The site on the archaeal ribonuclease VapC posed a problem of mixed chemistry: its helices and loops placed aromatic and small nonpolar side chains among acidic and basic ones. A binder had to cover the greasy surfaces while leaving nearby charges with either water or a partner. The binder here was a nanobody (VHH). All structures were modelled, and every statement about binding is a prediction drawn from those models, not a measurement.

Target sequence: MKGKESKLLDSSAWLSYFFGESKKIQAMVESEQLLYTSVISLFEIKRKFLREGIKDGSAALEFIKERSIVVELDEKIAEKAAAISVQKKLHAIDALIYATAIDSNAVLITGDRDFEGIDHAVVIK

Starting nanobody: EVQLVESGGGLVQPGGSLRLSCAASGRTSYIFEMAWFRQAPGQEREFVAGIDVKDGDTLYADSVRGRFTNSRDNSKNTLYLQMNSLRAEDTAVYYCAATRYIRKDLVTDPSEYQYWGQGTLVTVSS

Structure prediction before any mutation:
Amino acid sequence: MKGKESKLLDSSAWLSYFFGESKKIQAMVESEQLLYTSVISLFEIKRKFLREGIKDGSAALEFIKERSIVVELDEKIAEKAAAISVQKKLHAIDALIYATAIDSNAVLITGDRDFEGIDHAVVIK
Amino acid sequence: EVQLVESGGGLVQPGGSLRLSCAASGRTSYIFEMAWFRQAPGQEREFVAGIDVKDGDTLYADSVRGRFTNSRDNSKNTLYLQMNSLRAEDTAVYYCAATRYIRKDLVTDPSEYQYWGQGTLVTVSS
Repeated sequence: MKGKESKLLDSSAWLSYFFGESKKIQAMVESEQLLYTSVISLFEIKRKFLREGIKDGSAALEFIKERSIVVELDEKIAEKAAAISVQKKLHAIDALIYATAIDSNAVLITGDRDFEGIDHAVVIK
Repeated sequence: EVQLVESGGGLVQPGGSLRLSCAASGRTSYIFEMAWFRQAPGQEREFVAGIDVKDGDTLYADSVRGRFTNSRDNSKNTLYLQMNSLRAEDTAVYYCAATRYIRKDLVTDPSEYQYWGQGTLVTVSS
């Protein structure tokens, strides 16, 4: 038994880290634990930084890529996400990110309350 | 974990110069801004100079602009403060600080900084 499960941080979790909004997420990021990130979350984070004029946005994205394993969206994840979206009534982007976490054997870490009550997802405010 | 160690403090006469160093170690890749603060006896800690460690953009307190220069040696993860034309009111403990927070502009509030050195004393006296 290897200890704690791997974690996948979505865009809301990463933004909470960079904006200083969660001590729990800070502890995860600053530890040695294995973290995953969906490529979709890179899109969401970059879009927010561009929209808000954040000058360090490129450096923040490079940190995510260095600190975590970025998981690409492939056919297996896409088809799994479609089933999850219907079964759990999740929006498309949420279902893709959740499917990425499941495919990576990781617990989804999110600030999005749409995941409350969903197994293998932990909502952190 | 980020550790910051200051050095270079000492006694200097008015009009003199001194260079402070701050060596950063540990996981420095998530640091976005470093700064110097200072605290004189009986005073609150005040911002002196800051630098965006990713693009080199700098900000100085009005009281030191033109006299102090912030610079960074990326190969050594070291921040420098060159202090020229020193005055008695520059006497203080100087602290190096770093923040992982992303903000639109360089920040001057000490509460925005998570990592602090232990400080180095600068005394300007005849």

Residues are numbered sequentially along each chain, not by an antibody scheme. Each candidate was made by changing the baseline, the best nanobody up to that point.

## Candidate 1: K104L

K104, in the nanobody's CDR3, only grazed target E52, G53 and K55. Changing it to leucine sent computed binding sharply down, and the baseline was kept. The candidate could not be placed reliably on the target. The charge may have mattered near E52, but such faint contacts did not explain so large a loss.

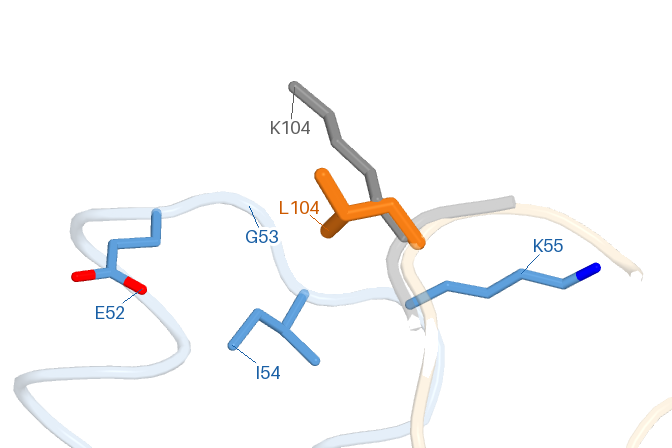
K104L beside target E52, G53, I54 and K55, with the old side chain in gray, the new one in orange and target residues in blue. Dashes in these pictures mark polar contacts in a single prediction; the description keeps to bonds found in a majority of the models.

## Candidate 2: R100M

R100 in CDR3 lay against target Y17 and Q26, hydrogen-bonded to Q26 and the Y17 backbone, and formed a salt bridge with E30. Methionine brought a large predicted loss and was discarded. No dependable model of the complex emerged, probably because methionine, although long and flexible, offers neither arginine's charge nor its hydrogen-bond donors.

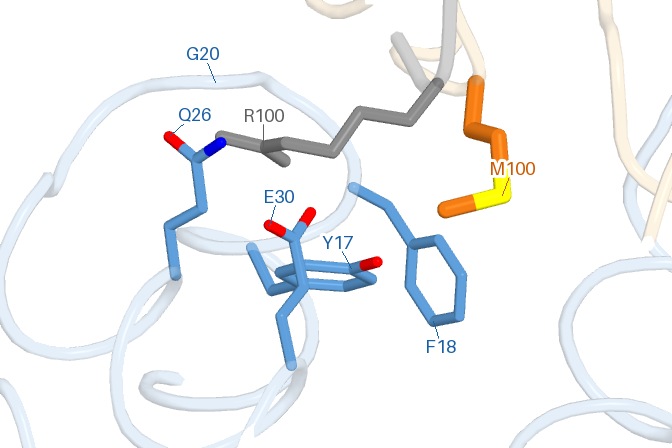
R100M with target Y17, F18, G20, Q26 and E30.

## Candidate 3: F32W

This change enlarged CDR1 residue F32, which rested on target D56, A59 and A60. Computed binding went up, and the candidate became the baseline. W32 kept those contacts and also reached target F18, suggesting that the larger ring covered the nonpolar surface more fully. Elsewhere, binder Y30 met target Y17, while binder R27 lost its proximity to the like charge of target R67 and gained a hydrogen bond to the target's E30 backbone.

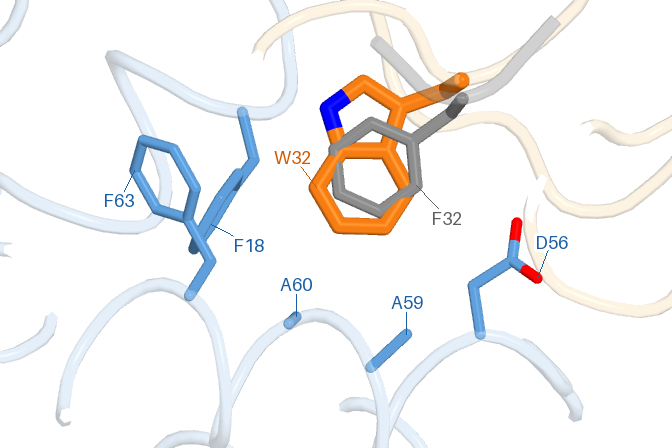
F32W with target F18, D56, A59, A60 and F63.

## Candidate 4: D52V

Valine replaced D52 of CDR2, which sat near another acid, target D56. The result was a predicted loss, so D52 stayed. V52 made only glancing contact with D56, and binder E33 now lay near that charge. Binder D55 lost its proximity to D56 but also its salt bridge to target K55, and binder Y30 left target Y17. Disturbing these neighbours may have cost more than removing the apparent repulsion saved.

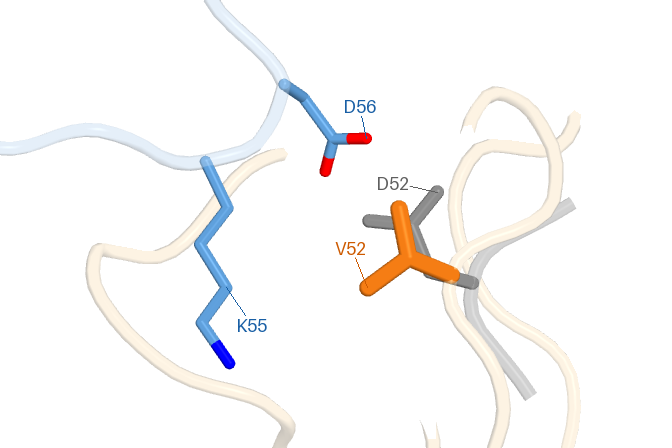
D52V with target K55 and D56.

## Candidate 5: S29K

S29 in CDR1, which just brushed target F63, became lysine. Computed binding was essentially unchanged, and the baseline stood. K29 found no lasting partner and probably faced solvent. Target Y17 lost its contact with binder Y30 and its backbone hydrogen bond to binder R100, at no evident cost.

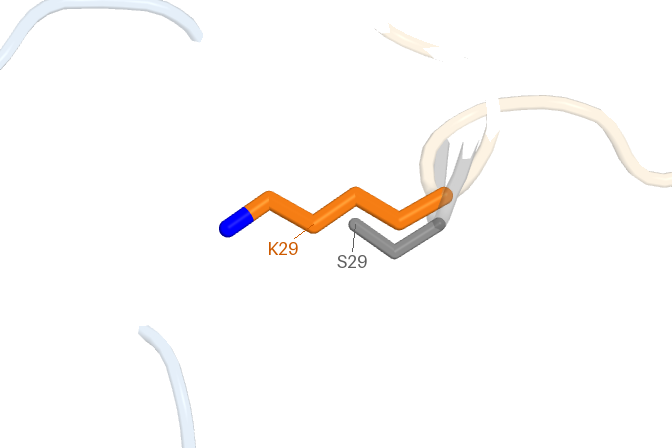
S29K, with no target residue near enough to be drawn.

## Candidate 6: Y101R

The ring of CDR3 residue Y101 lay over target F19 and G20. With arginine in its place, computed binding went down steeply, and the change was dropped. Modelling gave no trustworthy binding arrangement. A flexible, charged side chain was presumably a poor substitute for a ring against phenylalanine and the exposed backbone of glycine.

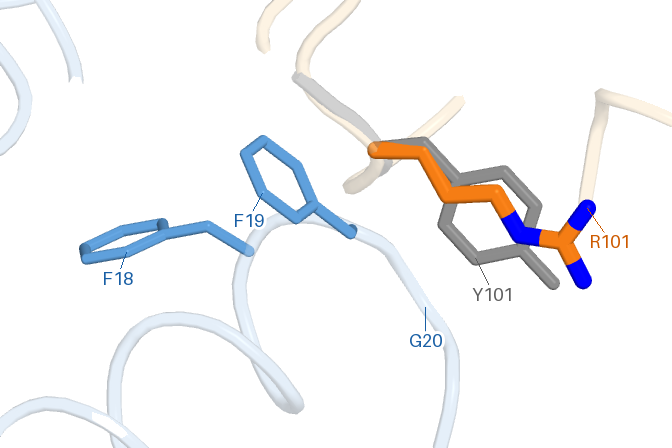
Y101R with target F18, F19 and G20.

## Candidate 7: R27Y and K54R

Two positions changed together. R27 in CDR1 had hydrogen-bonded to the backbone of target E30 and formed a salt bridge with target E32, while K54 in CDR2 had leaned on target A59. The pair produced a large predicted loss, and neither change was kept. The complex could not be modelled with confidence. Losing the polar contacts of R27 was a plausible cause, but the effect of K54R could not be separated.

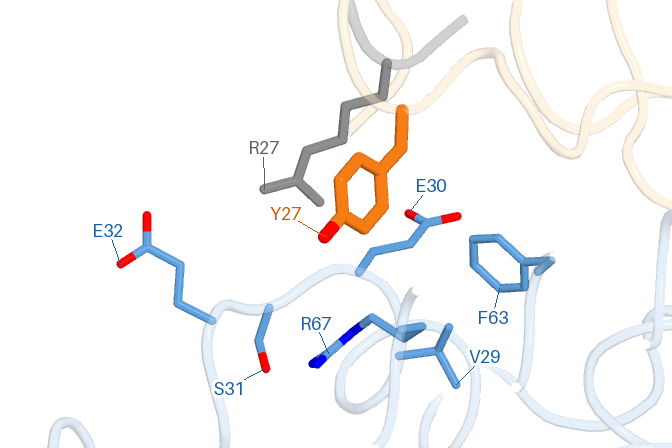
R27Y with target V29, E30, S31, E32, F63 and R67.

## Candidate 8: D55L and Y101F

D55 in CDR2 formed a salt bridge with target K55 but sat close to the like charge of target D56, and Y101 in CDR3 covered target F19 and G20. Changing them to leucine and phenylalanine gave a predicted gain, and both changes entered the baseline. L55 lay against K55, F101 stayed on G20, and binder Y30 lost contact with target Y17. Leucine may have relieved repulsion while using the hydrocarbon stem of the lysine, although neither change was tested alone.

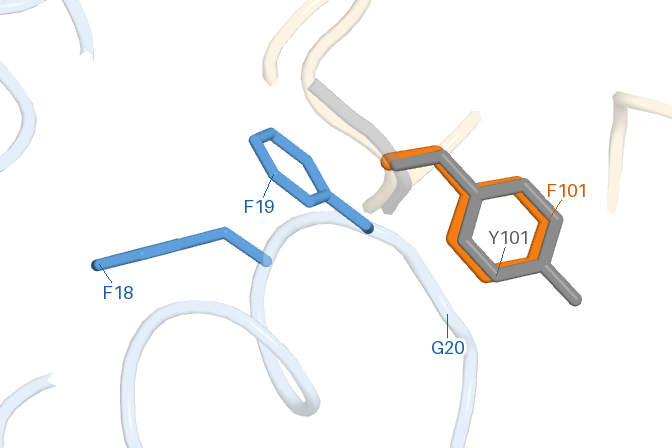
Y101F with target F18, F19 and G20.

## Candidate 9: S29V and Y30I

Branched aliphatic residues replaced two CDR1 neighbours: S29, in marginal contact with target F63, and Y30, which rested on target E30 and F63. Computed binding went down, leaving the baseline in place. V29 met E30, I30 met target A59 and F63, and binder I102 added contacts with target F19 and I54. These contacts did not readily explain the loss. An aromatic ring may have suited F63 better, but either change could have been responsible.

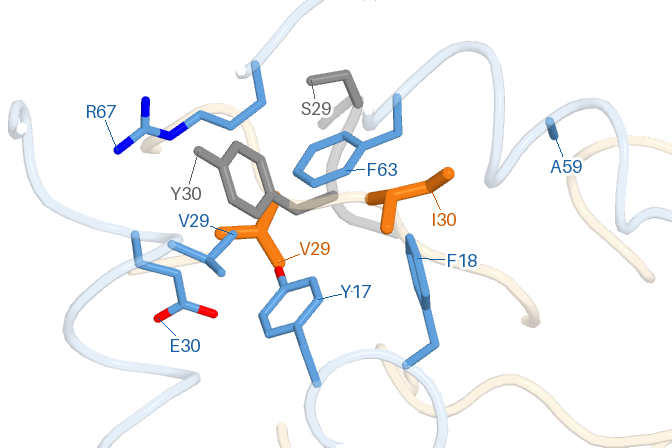
S29V and Y30I with target residues including Y17, E30, A59 and F63.

## Candidate 10: R103K

R103 in CDR3 donated a hydrogen bond to the backbone of target F19. A large predicted loss followed its change to lysine, and arginine was retained. K103 scarcely reached F19, and binder R100 lost both its packing and its hydrogen bond with target Y17. Positive charge alone seemed insufficient, perhaps because the broad guanidinium group of arginine helped to seat the loop.

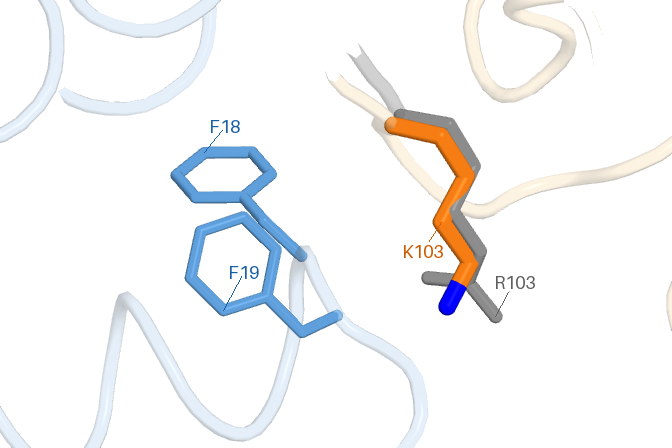
R103K with target F18 and F19.

## Candidate 11: I102R

I102 in CDR3 nestled against target F18 and F49 and shared a backbone-to-backbone hydrogen bond with F18. Arginine here drove computed binding far down and was rejected. No reliable placement was found. Putting a charge against two phenylalanines was probably costly and may also have upset the backbone pairing.

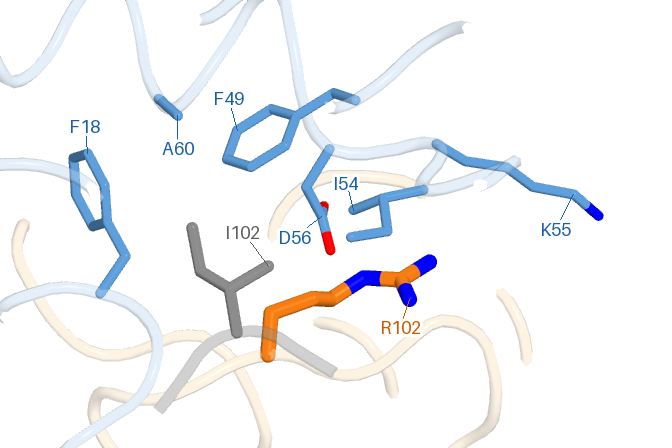
I102R laid onto the earlier design's pose, with target F18, F49, I54, K55, D56 and A60.

## Candidate 12: E33Q

E33 in CDR1, which had no persistent contact with the target, was changed to its neutral amide. Computed binding went up, and Q33 was carried forward. It had no stable target partner either, so direct contacts did not explain the gain. One possibility was weaker long-range repulsion from acidic target residues such as D56.

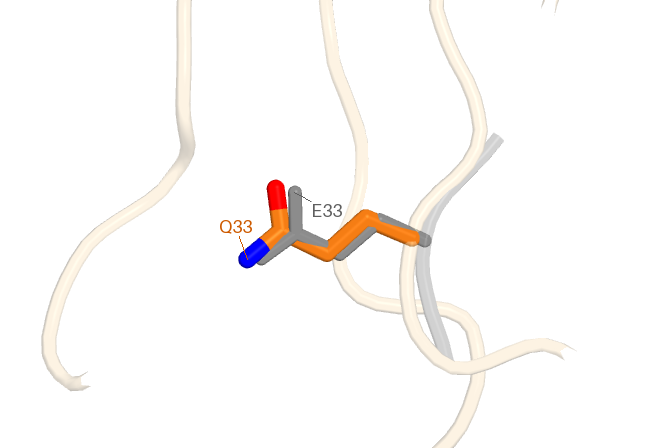
E33Q, with no target residue close enough to be shown.

## Candidate 13: R103Y

Tyrosine replaced R103, the CDR3 residue bonded to the backbone of target F19. This gave a predicted loss, and the baseline held. Y103 lacked that bond and only skimmed target I54 and D56. Binder I102 gained contact with F19, but binder R100 lost its hold on target Y17. Lysine had also loosened R100, supporting the inference that R103 helped to position the surrounding loop.

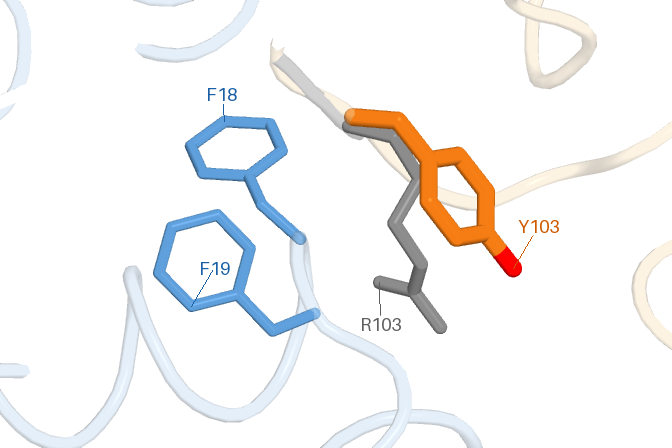
R103Y with target F18 and F19.

## Candidate 14: Y113F

This change removed the hydroxyl from Y113, a CDR3 residue with no sustained target contact. Computed binding stayed about level, and tyrosine was kept. F113 likewise remained off the target, suggesting that the hydroxyl mattered little to the interface.

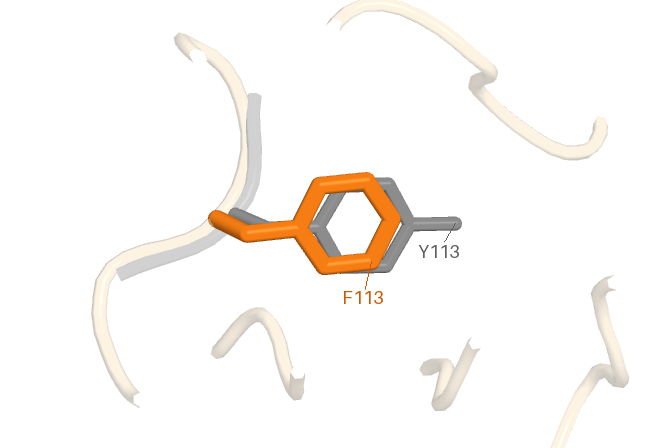
Y113F, with no target residue within drawing range.

## Candidate 15: D52N and R100H

D52 in CDR2 lay near the like charge of target D56, while R100 in CDR3 rested on target Y17 and Q26 and hydrogen-bonded to both. Changing them to asparagine and histidine caused a large predicted loss, and neither was adopted. N52 formed a hydrogen bond with D56, which binder I102 now also touched. H100 kept the packing but lost both hydrogen bonds. Given the earlier result with methionine, R100H was the likelier cause, though it was not isolated.

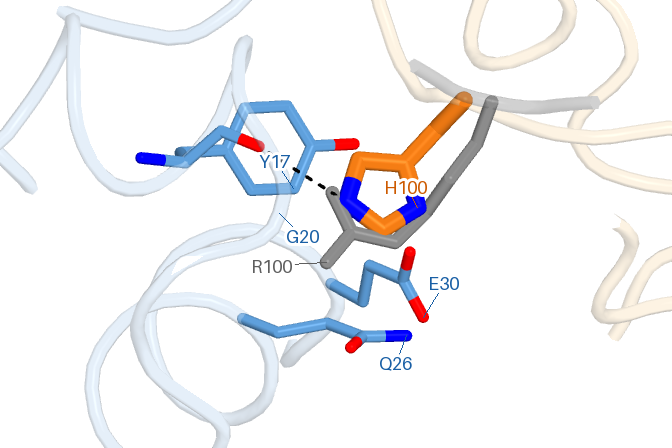
R100H with target Y17, G20, Q26 and E30.

## The final design

Candidate 12 was the best overall, carrying F32W, E33Q, D55L and Y101F. It showed a large predicted gain over the starting nanobody, and its interface was modelled with confidence.

Final nanobody: EVQLVESGGGLVQPGGSLRLSCAASGRTSYIWQMAWFRQAPGQEREFVAGIDVKLGDTLYADSVRGRFTNSRDNSKNTLYLQMNSLRAEDTAVYYCAATRFIRKDLVTDPSEYQYWGQGTLVTVSS

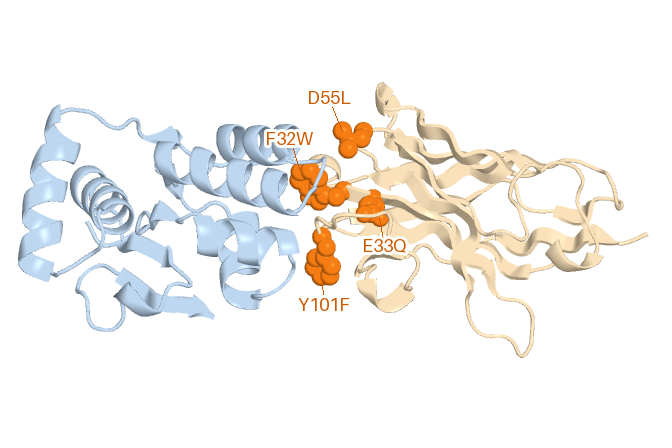
The whole final complex, with the target in pale blue, the binder in pale orange and the side chains that differ from the start as orange spheres.

## What this target wants from a binder

The predictions favored a CDR3 laid along target Y17 to G20, with two nonpolar residues flanked by arginines. Binder R100 supplied hydrogen bonds to Q26 and the Y17 backbone, and R103 supplied one to the F19 backbone. Between them, an aromatic ring at 101 covered F19 and G20, while I102 fitted against F18 and F49 and paired with the F18 backbone.

Around this core, the models preferred tryptophan at binder position 32, reaching from target A59 and A60 to F18, and neutral glutamine at 33. Leucine at 55, beside target K55 and D56, was favored in combination with F101. Binder R27, Y30 and K54 appeared worth keeping, although the evidence came only from paired changes.

The predictions argued against replacing R100 or R103, even with lysine at 103, and against putting arginine at 101 or 102. They also disfavored swapping charged residues for greasy ones indiscriminately: D52 looked repulsive and K104 looked nearly idle, yet a nonpolar replacement at either lowered computed binding.